The surface that this nanobody covers on human PDZ domain-containing protein 1 is built from β-strands and their adjoining loops. It offers a hydrophobic patch of leucine, tyrosine and methionine side chains, bordered by a glutamate and an arginine.

Target sequence: GSSGSSGQPRLCYLVKEGGSYGFSLKTVQGKKGVYMTDITPQGVAMRAGVLADDHLIEVNGENVEDASHEEVVEKVKKSGSRVMFLLVDKETDKRHVEQKSGPSSG

Starting nanobody: DVQLVESGGGLVQPGGSLRLSCAYSGSISYGVVMDWYRQAPGKERELVAGIFYNGLTGADSTNYADSVKGRFTISRDSAKNTVYLQMNSLKPEDTAVYYCNALVYRLGGMNDYWGQGTQVTVSS

Folding the sequences together gives this model.
Amino acid sequence: GSSGSSGQPRLCYLVKEGGSYGFSLKTVQGKKGVYMTDITPQGVAMRAGVLADDHLIEVNGENVEDASHEEVVEKVKKSGSRVMFLLVDKETDKRHVEQKSGPSSG
Amino acid sequence: DVQLVESGGGLVQPGGSLRLSCAYSGSISYGVVMDWYRQAPGKERELVAGIFYNGLTGADSTNYADSVKGRFTISRDSAKNTVYLQMNSLKPEDTAVYYCNALVYRLGGMNDYWGQGTQVTVSS
């Protein structure tokens, strides 16, 4: 395949199966925001296109780039059996983070 | 803004069929989930079927409550901006007001819209 970056956010819609979406959420030292981890093989999240280390930009249309882990968990729980995520993969996220001013200026 | 208009409800005998329609008026930006919910008297509103249109890829995906799998089919006609619920092998327990719901994804937000509802009655 081409080495060109798509660079585009992805919209992933998840419907629970067996009480689970098949992902976990993590934070990363020195980075803002919440990221996808522990993507279950053959699980709901994987089938919907979620990738490990995806940066979670929106939950159900609400921006969560500045939200805490706890706030994101609560928004996902409040969604019940269904949730929509706007995600940016780690290569695209790496490029955007490198271009943004001031994550270290805090 | 978004408006949803349901139609196709009515009275039908057990074992019969109905087709509900939900006409959507408004712009679809990046994606939309179109769901059918139902609410019987004295019960909580429950999800029946949904269809997710991913405007970034052009793909549709569908899901169903266990109680209607194999009997109901949800579909979308993009040319008419309409979502259909084909209901076959209807049972008395399918009696309810059926509501169309849209979760509309737009830049900077996702908004939830509801139709007025259409009555489905399954009775001999």

All structures, and all verdicts on whether a substitution helps or harms binding, are computed rather than measured. Numbering is sequential along each chain, with no antibody scheme, and residues belong to the nanobody unless labelled as the target's.

At the outset, Phe52 in CDR2 rests on target Leu11, Tyr13 and Met84, while Asn54 hydrogen-bonds to the backbone of target Leu11. Tyr105 in CDR3 shares the patch and hydrogen-bonds to target Glu58, and Asp35 in CDR1 forms a salt bridge with target Arg82. Each mutant is made from, and compared with, the best design so far, called the incumbent.

The mutant p.Gly31Arg + p.Leu56Asp + p.Tyr105Met underperforms badly in silico. It cannot be placed reliably on the target, so its contacts are unknown. Losing the ring and hydroxyl of Tyr105 is a plausible cause, although the new charges in CDR1 and CDR2 may contribute.

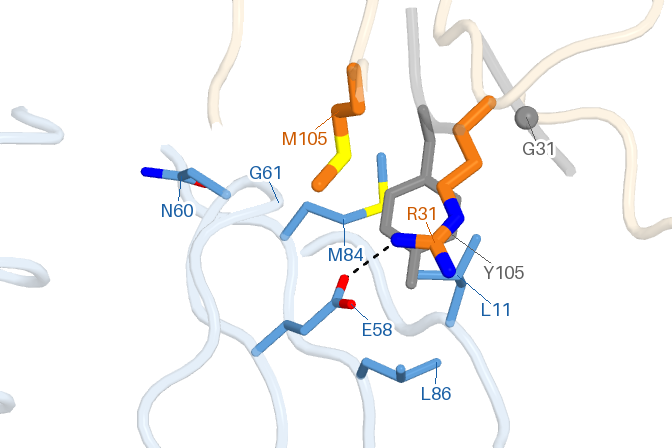
Substitutions p.Tyr105Met and p.Gly31Arg near target Leu11, Glu58 and Met84, with old side chains gray, new ones orange and target residues blue. Dashes in these pictures mark polar contacts in a single prediction; some don't hold up in repeat predictions, and the text doesn't count them.

The pair p.Leu56Phe + p.Asp112Glu is predicted to strengthen binding and becomes the incumbent. Leu56 lies against target Arg10, whereas Phe56 meets the hydrophobic target Leu11. In CDR3, Asp112 has no lasting partner, but glutamate, one methylene longer, forms a salt bridge with target Arg82, against which Leu103 now also settles. Either substitution could supply the gain.

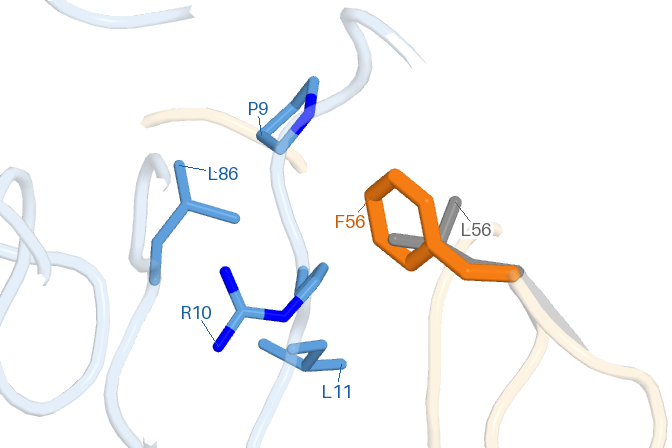
Substitution p.Leu56Phe beside target Pro9, Arg10, Leu11 and Leu86.

With p.Tyr30Arg + p.Leu103Ala + p.Tyr105Phe, the nanobody comes out behind in the prediction. Phe105 stays on the patch but lacks the hydroxyl that bonds to target Glu58, and the short Ala103 loses touch with target Arg82. Position 30 is peripheral before and after, making the CDR3 losses the likelier explanation.

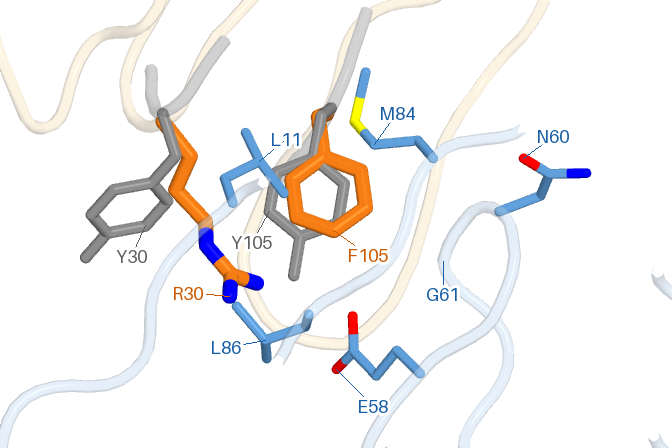
Substitutions p.Tyr105Phe and p.Tyr30Arg with target Leu11, Glu58, Asn60 and Met84.

The mutant p.Val33Ile + p.Phe52Tyr + p.Gly109Lys is a much poorer predicted binder. Ile33 still meets target Tyr13, but Tyr52 bonds to that residue's backbone and leaves target Leu11 and Met84. The nanobody shifts: Asn54 and Phe56 move from target Leu11 to target Arg47 and Gly49, and position 109 loses its backbone bond to target Gly61. The added hydroxyl may encourage this displacement.

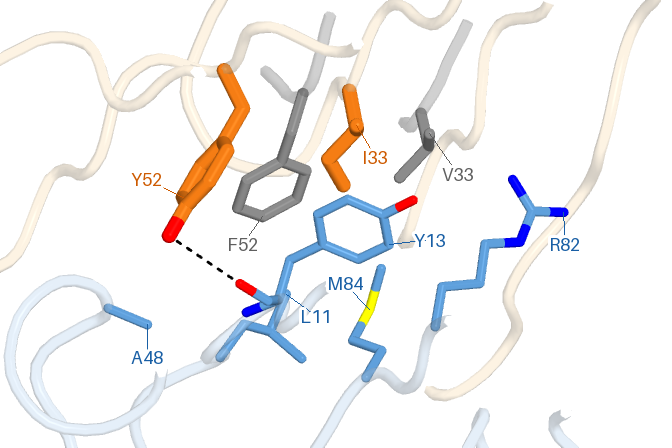
Substitutions p.Phe52Tyr and p.Val33Ile with target Leu11, Tyr13 and Met84.

On its own, p.Phe52Trp is predicted to weaken binding. The indole retains only target Tyr13 among the partners of Phe52, and Asn54 and Phe56 again abandon target Leu11. The larger ring appears to fit this site less well.

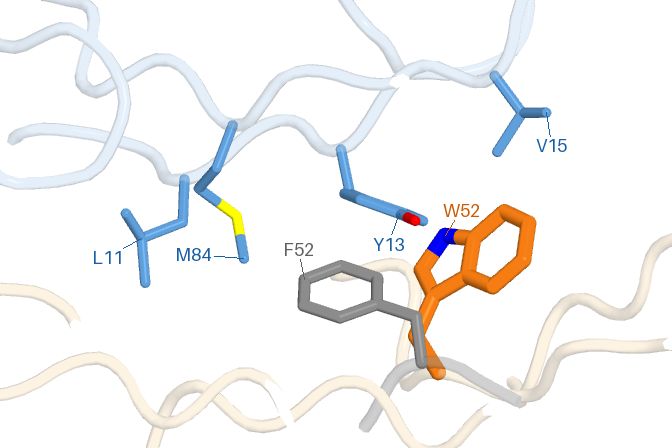
Substitution p.Phe52Trp among target Leu11, Tyr13, Val15 and Met84.

The combination p.Met34Ile + p.Leu107Ile + p.Gly109Lys outperforms the incumbent in silico and replaces it. Position 34 stays off the interface, Ile107 now grazes target Glu58, and Tyr105 adds packing against that glutamate. Here Lys109 preserves the backbone bond to target Gly61, so lysine does not necessarily break it. These modest differences single out no one substitution.

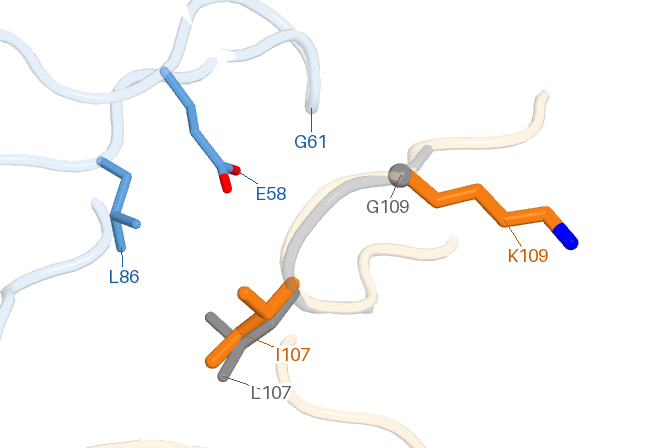
Substitutions p.Gly109Lys and p.Leu107Ile near target Glu58, Gly61 and Leu86.

The mutant p.Gly31Met + p.Asp35Leu + p.Leu103Val is expected to be a far weaker binder. No trustworthy complex emerges. Leucine cannot reproduce the salt bridge from Asp35 to target Arg82 or its hydrogen bond to target Tyr13, though the other substitutions may share responsibility.

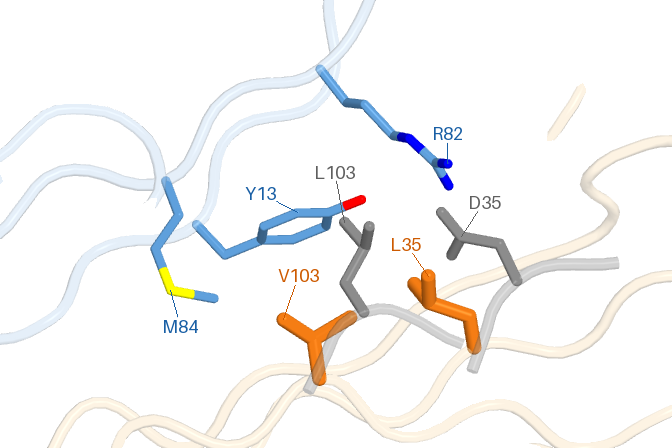
Substitutions p.Asp35Leu and p.Leu103Val with target Tyr13, Arg82 and Met84.

The pair p.Tyr30Trp + p.Asn54Tyr falls far behind in the prediction. Trp30 finds no stable partner. Tyr54 bonds to the backbone of target Pro9 in place of target Leu11, and lies against that leucine while Phe56 loses it. The bulkier residue may be displacing its neighbour.

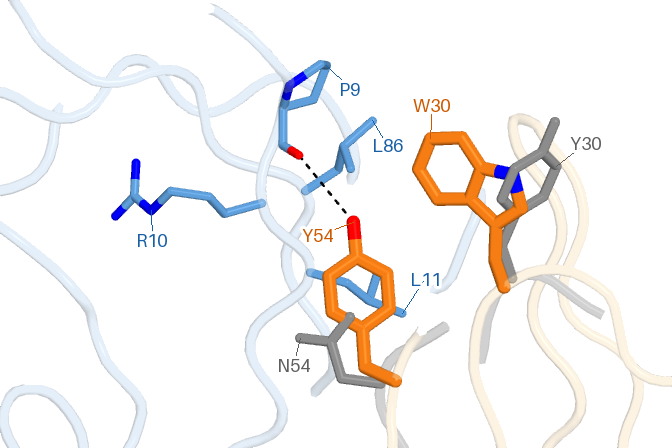
Substitutions p.Asn54Tyr and p.Tyr30Trp near target Pro9, Arg10 and Leu11.

Introducing p.Gly31Tyr + p.Ile107Phe is predicted to weaken binding greatly. Tyr31 presses on target Leu11, which glycine only brushes, but Asn54 and Phe56 both lose their hold there. Phe107 makes no lasting contact, and Tyr105 leaves target Met84. A side chain at position 31 seems to compete with CDR2 for space.

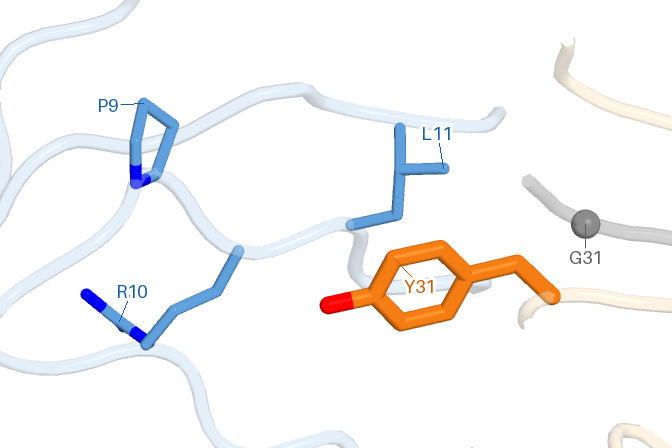
Substitution p.Gly31Tyr beside target Pro9, Arg10 and Leu11.

The single substitution p.Ile107Arg underperforms in silico. Arginine could in principle pair with target Glu58, yet no salt bridge forms, and the light contact made by isoleucine disappears. Nearby opposite charges do not guarantee an interaction.

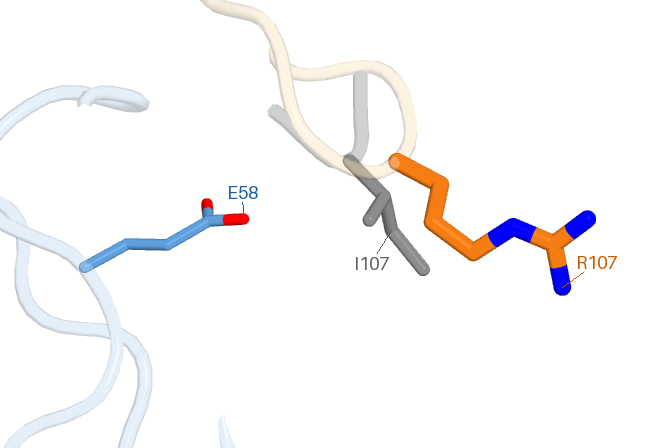
Substitution p.Ile107Arg with target Glu58.

The mutant p.Gly31Met + p.Gly108His is a far poorer predicted binder. His108 hydrogen-bonds to target Glu58, as the Gly108 backbone does, and packs there while Tyr105 ceases to. Met31 takes up target Leu11 as Asn54 and Phe56 release it, echoing Tyr31 and again suggesting crowding.

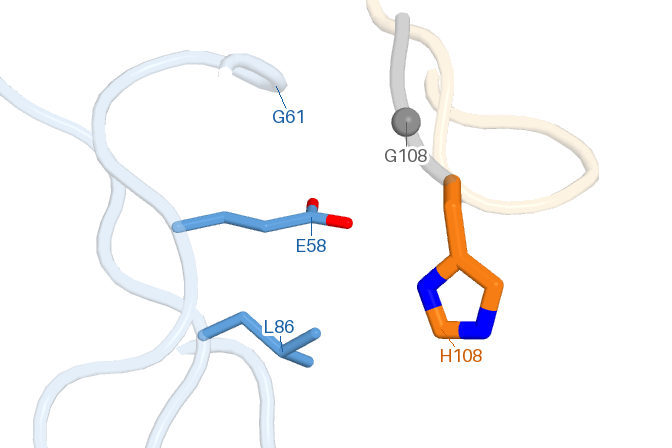
Substitution p.Gly108His near target Glu58, Gly61 and Leu86.

With p.Val32Leu, the nanobody comes out ahead in the prediction, and this mutant becomes the incumbent. Neither side chain at this CDR1 position steadily touches the target, so contacts do not explain the gain. An effect on loop shape is possible.

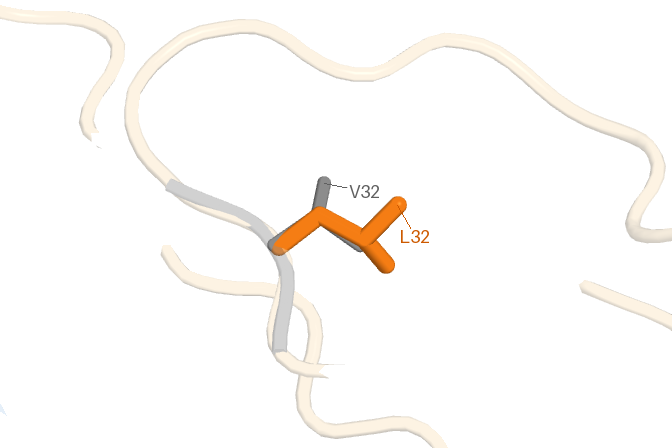
Substitution p.Val32Leu, with no target residue near enough to draw.

The combination p.Gly31Arg + p.Tyr105Gln + p.Ile107Met is expected to bind much more weakly. Its position on the target is unresolved. Like the earlier Arg31 mutant, it both fills the space beside target Leu11 and removes the Tyr105 ring, and those effects cannot be separated.

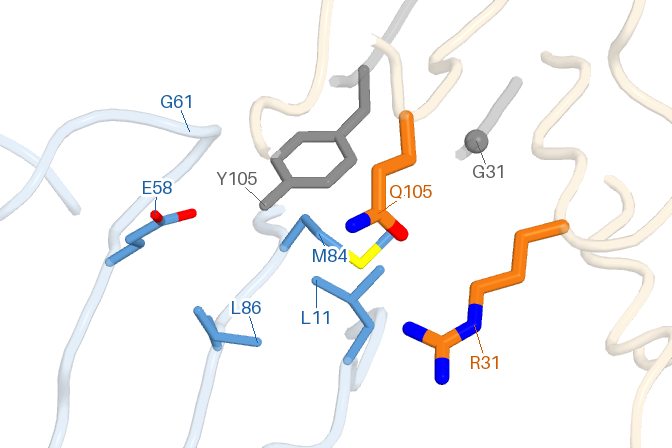
Substitutions p.Tyr105Gln and p.Gly31Arg with target Leu11, Glu58 and Met84.

The pair p.Phe52Trp + p.Lys109Thr yields a poorer predicted binder. This time Trp52 keeps all the partners of phenylalanine, and Thr109 keeps the backbone bond to target Gly61. The contacts leave the decline unexplained, although it agrees with the result for tryptophan alone.

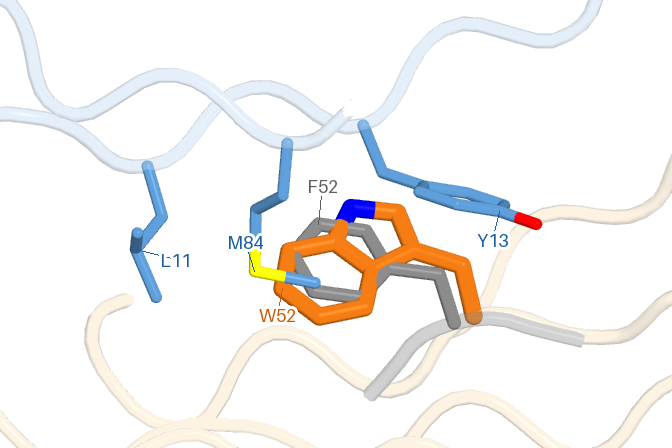
Substitution p.Phe52Trp with target Leu11, Tyr13 and Met84.

Taken alone, p.Tyr105Gly underperforms severely in silico. Tyrosine spans target Leu11, Glu58, Gly61 and Met84 and hydrogen-bonds to the glutamate, whereas glycine merely skims the methionine. Gly108 also loses its bond to target Glu58, suggesting that the tyrosine both covers the patch and organizes CDR3.

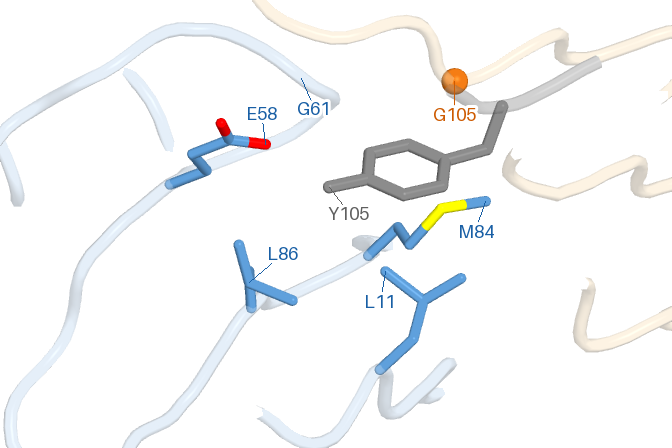
Substitution p.Tyr105Gly among target Leu11, Glu58, Gly61 and Met84.

The mutant p.Tyr105Phe + p.Lys109Arg comes out far behind in the prediction. Arg109 preserves the backbone bond, but Phe105 touches only target Asn60 and Met84. The bonds from positions 105 and 108 to target Glu58 vanish, and Met110 leaves target Met84. Both Phe105 mutants point to the hydroxyl as an anchor, though neither isolates it.

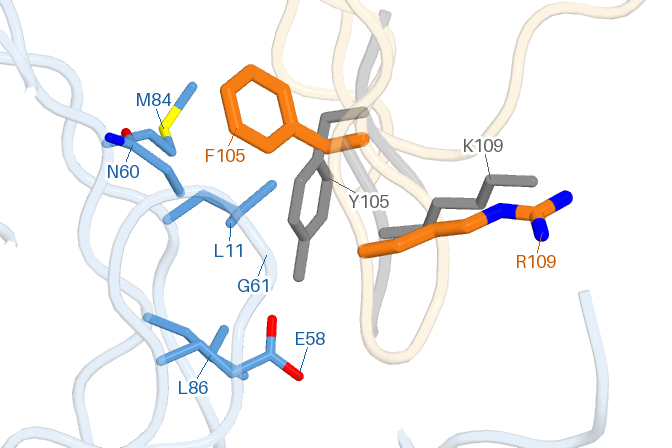
Substitutions p.Tyr105Phe and p.Lys109Arg near target Glu58, Asn60, Gly61 and Met84.

In CDR3, p.Asn101Glu + p.Met110Thr is predicted to weaken binding sharply. Glu101 turns a hydrogen bond with target Arg82 into a salt bridge, while Thr110 trades packing on target Asn60 and Met84 for a bond to the backbone of target Gly61. Lost hydrophobic cover may outweigh these polar gains, or another carboxylate may be unwelcome where Asp35 and Glu112 already engage the arginine.

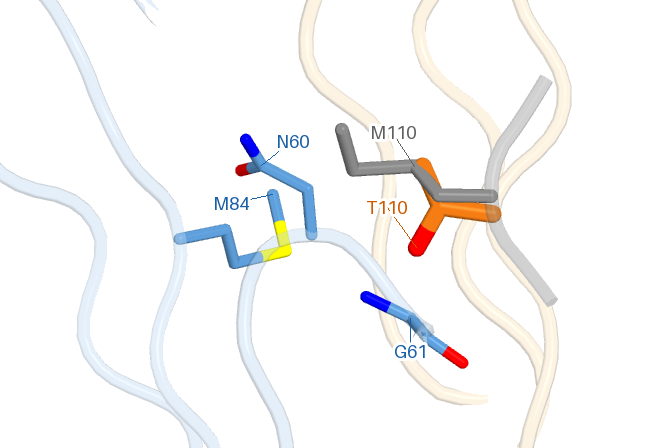
Substitution p.Met110Thr beside target Asn60, Gly61 and Met84.

The best design overall carries p.Val32Leu + p.Met34Ile + p.Leu56Phe + p.Leu107Ile + p.Gly109Lys + p.Asp112Glu. It is expected to be a far stronger binder than the starting nanobody, and its interface is modelled with confidence.

Final nanobody: DVQLVESGGGLVQPGGSLRLSCAYSGSISYGLVIDWYRQAPGKERELVAGIFYNGFTGADSTNYADSVKGRFTISRDSAKNTVYLQMNSLKPEDTAVYYCNALVYRIGKMNEYWGQGTQVTVSS

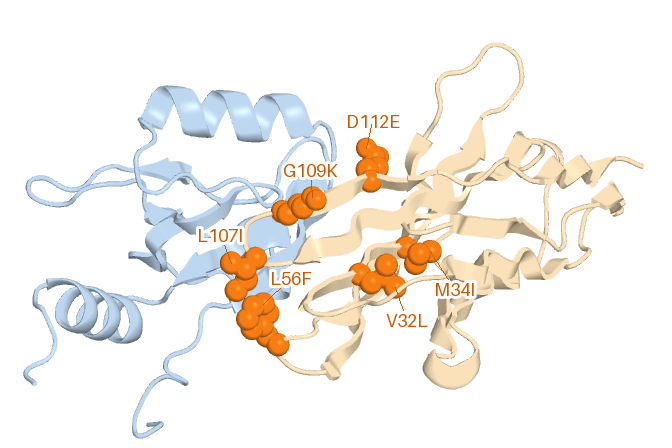
The whole final complex, with the target pale blue, the nanobody pale orange and side chains that differ from the start as orange spheres.

Against this target, the predictions favor well-fitted aromatic cover of the hydrophobic patch: Phe52 over target Leu11, Tyr13 and Met84, Phe56 over target Leu11 and Leu86, and Tyr105 with its hydroxyl on target Glu58. Val33 and Met110 extend the cover, while Asn54 and the backbone at positions 108 and 109 secure its edges with hydrogen bonds. Around target Arg82, the favored arrangement is acidic Asp35 and Glu112, neutral hydrogen-bonding Tyr37 and Asn101, and hydrophobic Leu103. Away from the contacts, leucine is preferred to valine at position 32.

The predictions most directly disfavor enlarging Phe52, stripping Tyr105 of its side chain and placing arginine at position 107. Evidence from combined substitutions also argues for keeping Gly31, Asp35, Asn54 and Met110, and for avoiding new contacts that pull CDR2 off target Leu11.